The target was GrlR, a negative regulator of type III secretion, from Geothermobacter hydrogeniphilus.

Target sequence: MIEGLWTGEWDSTVLGQSGEGAGVFIFRDGRIYGGSARYYFFGEYHLAGEQVRATLLISHYSGPPSGLLGPVDEGQICLVGTLAGDEMVLKTGEQDEAFSLAARLVKRTGISR

Starting nanobody, numbered sequentially along the chain: QVKLQESGGGLVQPGESLTLSCAVSVRDFRILVLGWYRQAPGKQREMVASISSRGYTEYLDSVKGRFTVSRDNTKNTVKLQMNSLKPEDTAIYYCNAYANRRTRFRQYWGQGTQVTVSS

Predicted starting complex, target first:
Amino acid sequence: MIEGLWTGEWDSTVLGQSGEGAGVFIFRDGRIYGGSARYYFFGEYHLAGEQVRATLLISHYSGPPSGLLGPVDEGQICLVGTLAGDEMVLKTGEQDEAFSLAARLVKRTGISR
Amino acid sequence: QVKLQESGGGLVQPGESLTLSCAVSVRDFRILVLGWYRQAPGKQREMVASISSRGYTEYLDSVKGRFTVSRDNTKNTVKLQMNSLKPEDTAIYYCNAYANRRTRFRQYWGQGTQVTVSS
Repeated sequence: MIEGLWTGEWDSTVLGQSGEGAGVFIFRDGRIYGGSARYYFFGEYHLAGEQVRATLLISHYSGPPSGLLGPVDEGQICLVGTLAGDEMVLKTGEQDEAFSLAARLVKRTGISR
Repeated sequence: QVKLQESGGGLVQPGESLTLSCAVSVRDFRILVLGWYRQAPGKQREMVASISSRGYTEYLDSVKGRFTVSRDNTKNTVKLQMNSLKPEDTAIYYCNAYANRRTRFRQYWGQGTQVTVSS
């Protein structure tokens, strides 16, 4: 079940420079909400079997812009990957000279009604 | 389509100042990260200064305190004020813009303007 509270760690490359980060995300009802120390996130996901497709809007809110989007203050990314139990691996679906990202997420708890 | 046009380059003496300007033709100037890169003969292009959409700046260590990047969101321009110029600042200076558009990251370059500081 994909619904729950997830923690994620990622590596990104922006304009040839590597970055890394971590954050917390809620997946529920086809929507994603989350944050890290410098960025907040919201978006949508679609699950087909074990295949995950997500579109995230990402916005810088704190400190210098760095890591996830490099110098960019806000952006939209598309991620694809797989769900396996309490783990999920996502990456950018298309090679882009200017940007790539790979993330590993772990579900920490389900969501109660 | 995004177009960038630099101006303000030239020949100066050590210790003098120049202001580079870049006019950016684009629909959404405010979302751009803008910057200046330079390339001297036989060297790799290097970032000199950048300014984010919210005004955060970053500088190459060797130009800190001498160069200032600024942007004017009403005139769609980015400027580089270069003070206390040295012969090692001699290079072609390129305006750069970078943004995310429709899940794609895009980078745009101007044609460059020559700055020469005589020795």

All structures and binding changes described here were predicted by computer, and none was measured in the laboratory.

Mutant 1 carried aspartate in place of Tyr56, a CDR2 residue that packed against the target's Pro64 and Pro65. It was predicted to bind more weakly than the starting design, which remained the reference. No reliable pose emerged. A short, charged side chain probably made a poor substitute for a ring lying against prolines.

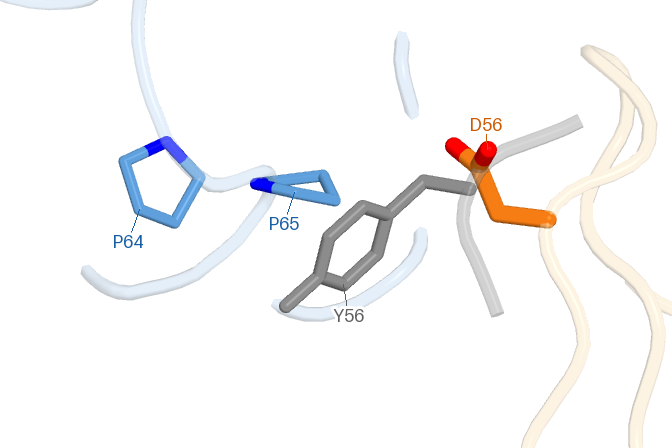
Aspartate in place of Tyr56 near the target's Pro64 and Pro65, with the old side chain gray, the new one orange and target residues blue. Each close-up shows one of several predicted models, with close polar atoms joined by dashes; the description keeps to bonds found in a majority of the models.

Mutant 2 had two CDR3 changes, phenylalanine in place of Tyr98 and aspartate in place of Phe105. Tyr98 had rested on the target's Val14, Leu15, Pro71 and Val72, and Phe105 on its Leu69, Val72, Ile77 and Phe99. The pair was computed to be unfavorable for binding, and the pose was uncertain. Burying a carboxylate among nonpolar residues may have been costly, although neither change was tested alone.

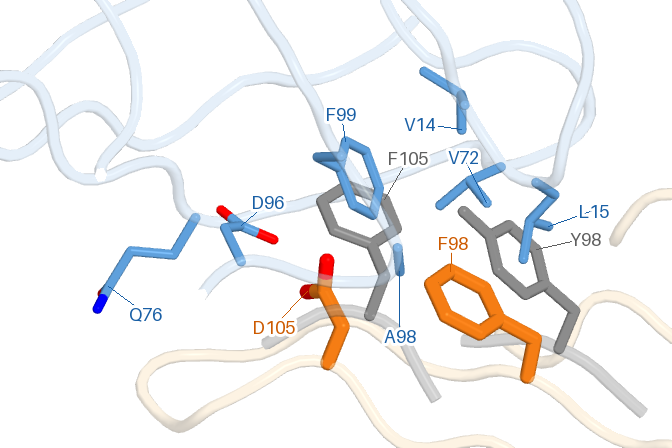
Phenylalanine in place of Tyr98 and aspartate in place of Phe105, with the target's Val14, Leu15, Val72 and Phe99.

Mutant 3 combined phenylalanine in place of Ser52, a CDR2 residue hydrogen-bonded to the target's Asp73, with leucine in place of Phe105 on the nonpolar patch. It was classed as lowering predicted affinity and could not be placed confidently. A ring at position 52 could not supply the serine's hydrogen bond and may have crowded the site.

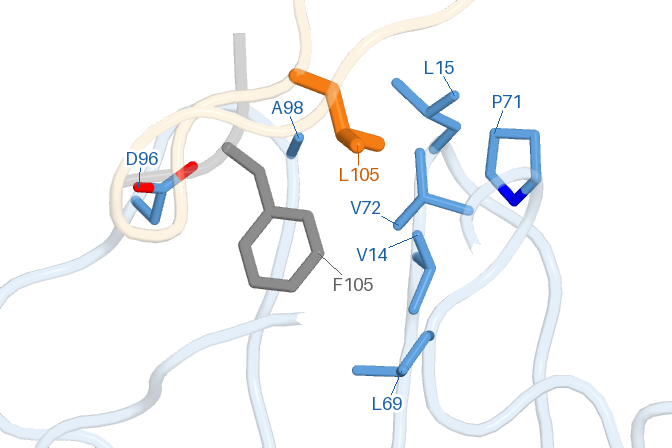
Leucine in place of Phe105, with the target's Leu15, Leu69, Pro71 and Val72.

Mutant 4 had arginine in place of Ser52, tyrosine in place of Arg54 and serine in place of Thr103. Ser52 and Arg54 had both hydrogen-bonded to the target's Asp73, Arg54 also to its His60, while Thr103 in CDR3 had packed on its Gln76 and Ile77. Modelled binding was weaker than for the reference, with no dependable pose. Disruption of the CDR2 polar network was a plausible cause.

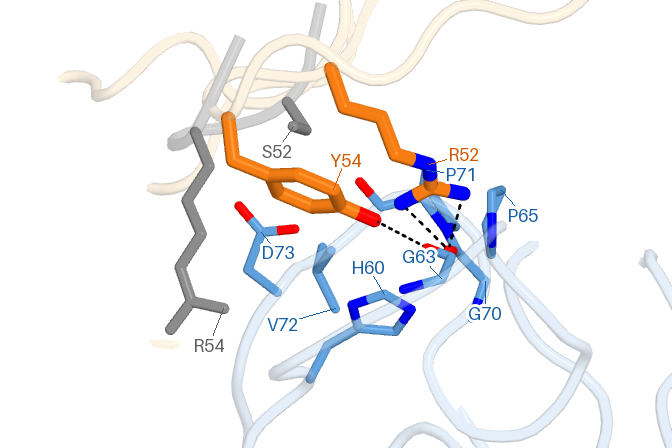
Arginine in place of Ser52 and tyrosine in place of Arg54, with the target's His60, Pro65, Pro71 and Asp73.

Mutant 5 placed isoleucine at Thr103 and arginine at Phe105, both of which had touched the target's Ile77. The predicted effect was unfavorable, and the binding mode was unresolved. As with aspartate, a charge at position 105 may have suited its nonpolar surroundings poorly.

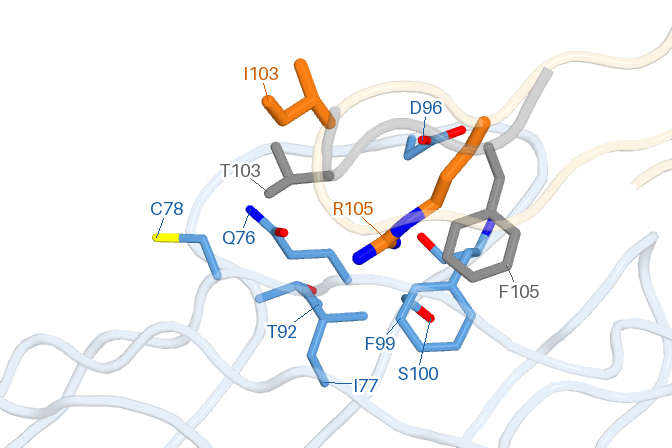
Isoleucine in place of Thr103 and arginine in place of Phe105, laid onto the reference pose near the target's Gln76, Ile77, Asp96 and Phe99.

Mutant 6 carried phenylalanine in place of Tyr56, beside the target's Pro64 and Pro65, and tyrosine in place of Thr103, beside its Gln76 and Ile77. It was rated as roughly preserving predicted affinity and was not adopted. Keeping a ring at position 56 may have retained the proline packing, but the pose was too uncertain to show this.

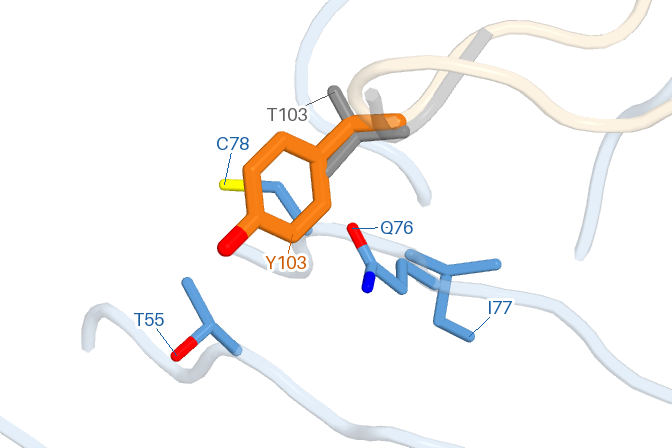
Tyrosine in place of Thr103, with the target's Thr55, Gln76, Ile77 and Cys78.

Mutant 7 had isoleucine in place of Asp28, a CDR1 residue without steady target contact, and phenylalanine in place of Tyr98, which lay on the target's Val14, Leu15, Pro71 and Val72. It was a stronger predicted binder and became the reference. Ile28 also made no steady contact, while Phe98 exchanged the target's Pro71 for its Ala98. Elsewhere, the binder's Leu32 reached the target's Val72 and its Glu58 hydrogen-bonded to the target's Gln17, although Phe105 lost some packing. Removing a hydroxyl from a nonpolar site may have helped, but Ile28 could have contributed indirectly.

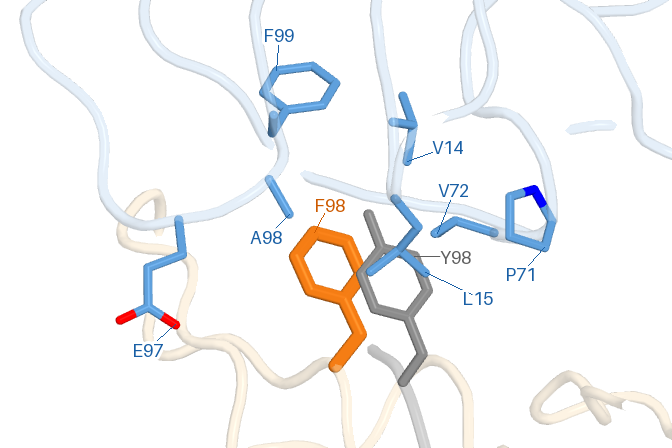
Phenylalanine in place of Tyr98, with the target's Val14, Leu15, Val72 and Ala98.

Mutant 8 carried isoleucine in place of Ser53, a CDR2 residue whose backbone and side chain hydrogen-bonded to the target's Asp73. The change had essentially no computed effect, and the reference was kept. Ile53 only grazed that aspartate. The serine's bonds thus seemed dispensable, perhaps because its CDR2 neighbors could still hold the same carboxylate.

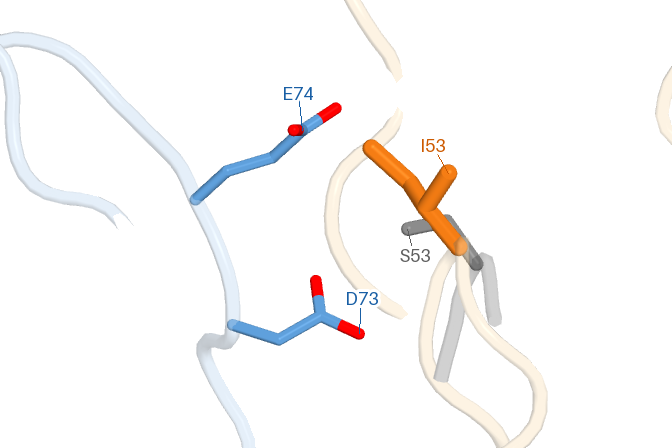
Isoleucine in place of Ser53, with the target's Asp73 and Glu74.

Mutant 9 had phenylalanine in place of Leu32, a CDR1 residue packed on the target's Val72. It was classed as enhancing predicted affinity and became the reference. Phe32 made no lasting contact, and the pose shifted. The binder's Tyr56 gained a hydrogen bond to the backbone of the target's Gly63, and its Asn100 packed on the target's Gly75 and Gln76. Hydrogen bonds from binder residues 52, 54 and 58 to the target's Asp73, Ser59 and Gln17, respectively, were lost. These contacts did not clearly explain the gain.

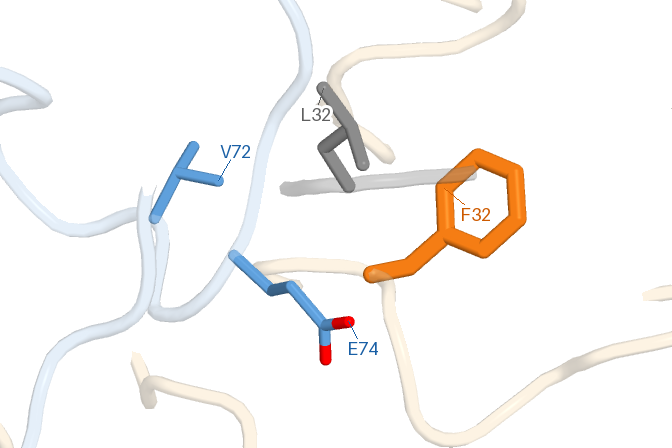
Phenylalanine in place of Leu32, with the target's Val72 and Glu74.

Mutant 10 had isoleucine in place of both Ser52 and Phe105, and alanine in place of Thr103. Ser52 had brushed the target's Pro65 and Pro71, Thr103 had packed on its Gln76, and Phe105 had lain on its Val72 and Phe99 while making a backbone hydrogen bond to its Asp96. Predicted binding was far weaker than for the reference, and no trustworthy pose was found. Crowding at position 52 or altered CDR3 packing could have been responsible.

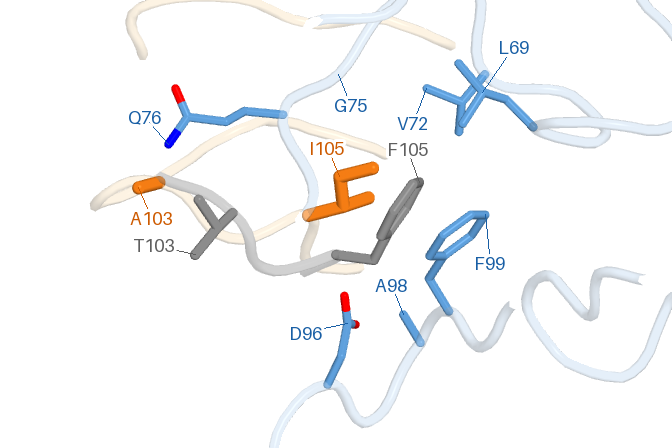
Alanine in place of Thr103 and isoleucine in place of Phe105, with the target's Val72, Gln76, Asp96 and Phe99.

Mutant 11 restored leucine in place of the noncontacting Phe32 and introduced arginine in place of Tyr56 and proline in place of Phe105. Tyr56 had engaged the target's Gly63, Pro64 and Pro65, and Phe105 its Val72, Asp96 and Phe99. The combination was computed to be favorable and became the reference.

The pose shifted again. Arg56 packed on the target's Pro65 and Pro71, hydrogen-bonded to the backbone of its Pro71 and Val72, and formed a salt bridge with its Asp73. Leu32 returned to the target's Val72, Pro105 rested on its Phe99, and Ser52 and Arg54 recovered their lost hydrogen bonds. Arginine plausibly suited the site by pairing a long stem for the prolines with a positive tip for the aspartate, the opposite charge to that in mutant 1. Its share of the gain was not isolated.

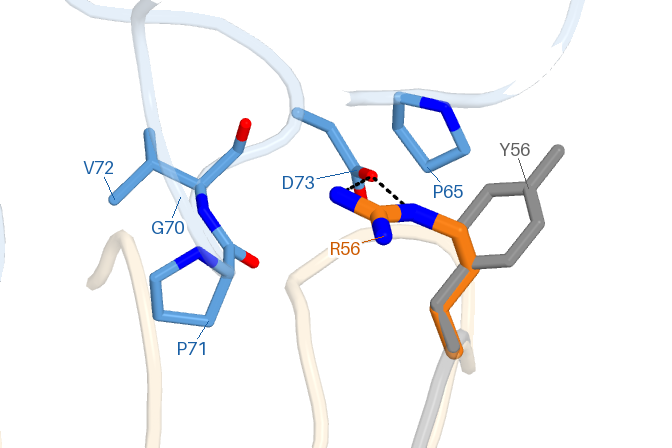
Arginine in place of Tyr56, with the earlier binder laid onto the new pose near the target's Pro65, Pro71, Val72 and Asp73.

Mutant 12 carried glycine in place of Arg54, alanine in place of Glu58 and asparagine in place of Phe98. Arg54 had bonded to the target's Ser59, His60 and Asp73 and formed a salt bridge with its Glu74. Glu58, in CDR2, had hydrogen-bonded to the target's Gln17, and Phe98 had covered its Val14, Leu15, Val72, Ala98 and Phe99. The mutant was rated as sharply lowering predicted affinity and lacked a reliable pose. Polar and nonpolar anchors had been removed together, so either loss might have been the cause.

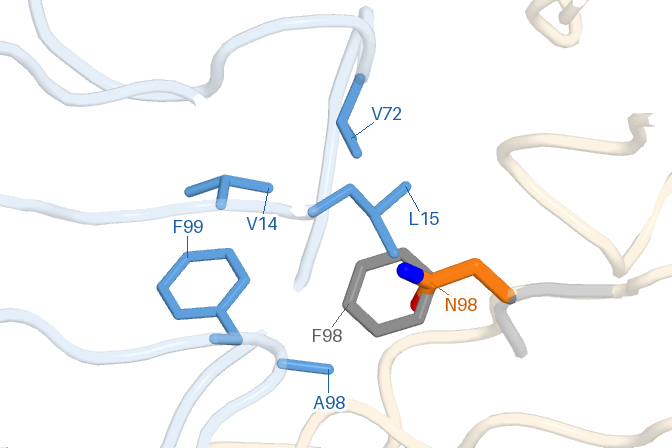
Asparagine in place of Phe98, laid onto the reference pose near the target's Val14, Leu15, Val72, Ala98 and Phe99.

Mutant 13 kept Arg54 but repeated alanine in place of Glu58 and asparagine in place of Phe98, the partners of the target's Gln17 and nonpolar patch. It too was a far weaker predicted binder than the reference, with an uncertain pose. These two changes therefore sufficed for a large loss. A small polar amide at position 98 seemed the likelier cause, since mutant 9 had improved without the Glu58 hydrogen bond.

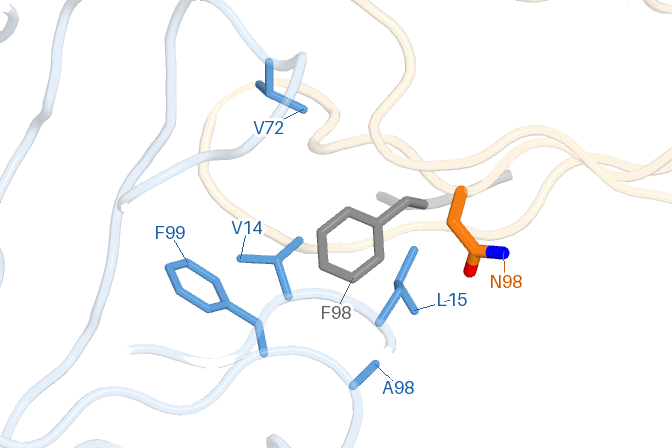
Asparagine in place of Phe98, with the target's Val14, Leu15, Val72, Ala98 and Phe99.

Mutant 14 had arginine in place of Leu32, methionine in place of Glu58 and valine in place of Thr103. The original residues had contacted, respectively, the target's Val72, its Gln17, and its Gln76, Ile77 and Cys78. The computed effect was strongly unfavorable, and the binder could not be placed with confidence. A charge beside the target's Val72 may have been harmful, but the changes could not be separated.

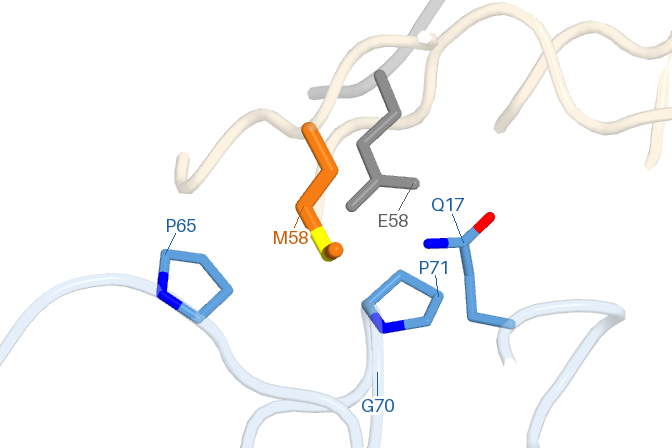
Methionine in place of Glu58, with the target's Gln17, Pro65, Gly70 and Pro71.

Mutant 15 carried leucine in place of Glu58, which bonded to the target's Gln17, and methionine in place of Thr103, which lay along the strand from its Gln76 to Cys78. It was classed as lowering predicted affinity. Leu58 packed on the target's Pro71 and Met103 on its Thr55 and Gln76. This new packing apparently did not compensate for the lost hydrogen bond and the reduced contact with the strand.

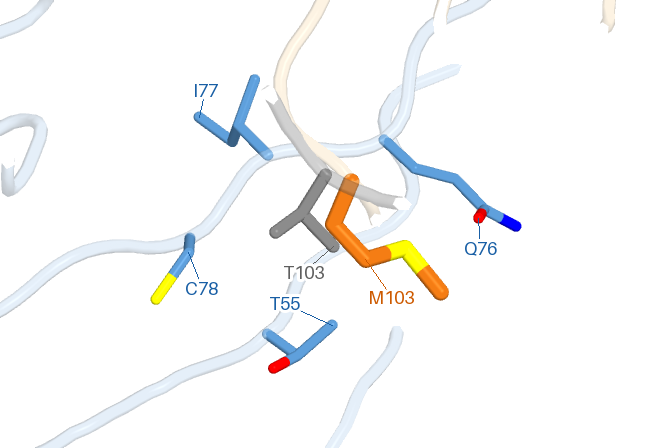
Methionine in place of Thr103, with the target's Thr55, Gln76, Ile77 and Cys78.

Mutant 16 had histidine in place of Ser53 and glycine in place of Arg54. Both had hydrogen-bonded to the target's Asp73, and Arg54 had also reached its Ser59, His60 and Glu74. Modelled binding fell far below that of the reference, and no dependable pose emerged. Because position 53 had tolerated isoleucine, loss of the arginine was the more probable cause, though histidine was not tested alone.

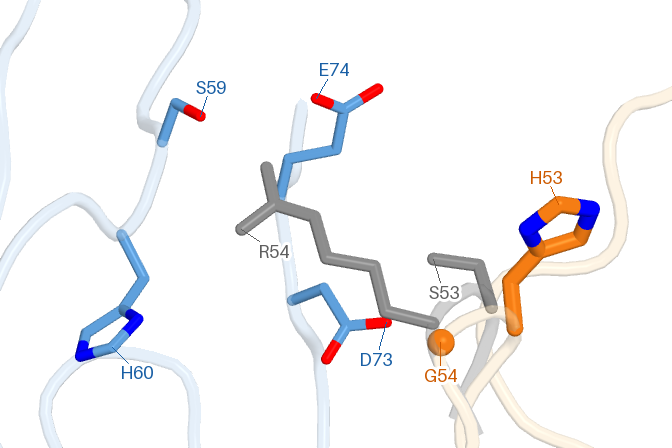
Histidine in place of Ser53 and glycine in place of Arg54, with the target's Ser59, His60, Asp73 and Glu74.

Mutant 17 combined alanine in place of Val33 with glutamine in place of Asn100. Val33, in CDR1, had packed on the target's Leu15, Pro71 and Val72, and Asn100, in CDR3, had hydrogen-bonded to the backbone of its Gln76. The pair was predicted to be favorable and became the reference. Ala33 only skimmed the target's Val72, whereas Gln100 kept the hydrogen bond and added packing on the target's Gln76. Pro105 gained contact with the target's Ile77, and Thr103 lost contact with its Cys78. The longer amide may have fitted the strand better, or the smaller alanine may have let the loops settle.

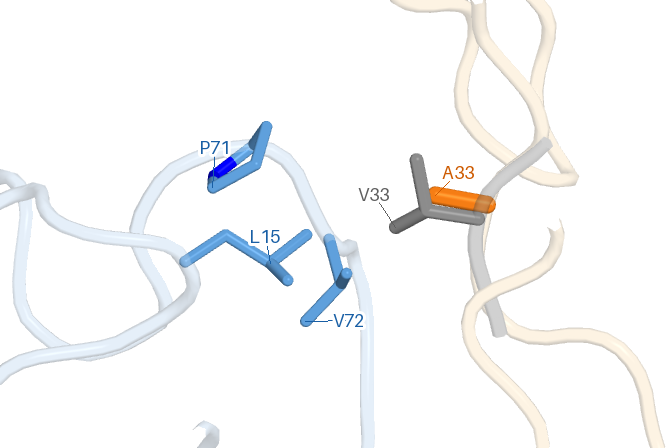
Alanine in place of Val33, with the target's Leu15, Pro71 and Val72.

Mutant 17 was the best design overall, with a confidently modelled interface and far better predicted binding than the starting nanobody. It retained the changes to Ile28, Ala33, Arg56, Phe98, Gln100 and Pro105.

Final sequence: QVKLQESGGGLVQPGESLTLSCAVSVRIFRILALGWYRQAPGKQREMVASISSRGRTEYLDSVKGRFTVSRDNTKNTVKLQMNSLKPEDTAIYYCNAFAQRRTRPRQYWGQGTQVTVSS

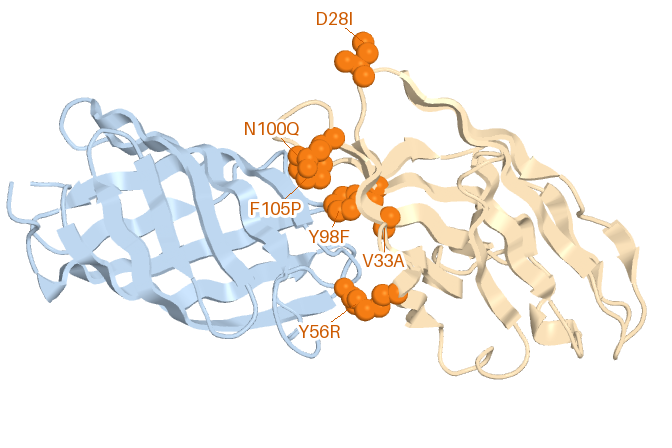
The final complex, with the target pale blue, the binder pale orange and side chains that differed from the start shown as orange spheres.

Taken together, the predictions favored a polar, positively charged CDR2 around the target's Asp73, with a small serine at position 52 and arginines at 54 and 56 that also bonded to the target's backbone. Position 53 was more forgiving. The nonpolar surface formed by the target's Val14, Leu15, Val72 and Phe99 was best matched by phenylalanine at binder position 98, with leucine at 32 and proline at 105 nearby. Glutamine at 100 and threonine at 103 suited the strand around the target's Gln76, and glutamate at 58 supplied a partner for its Gln17. At the edges of the final model, the binder's Arg30 and Arg104 paired with the target's Glu74 and Asp96, respectively, though neither was varied.

The predictions disfavored aspartate at binder position 56. They also disfavored mutants that removed Arg54, enlarged Ser52, replaced Glu58 with a nonpolar residue, put a small polar residue at 98, or placed a charge at 32 or 105, although each of these was seen only alongside other changes.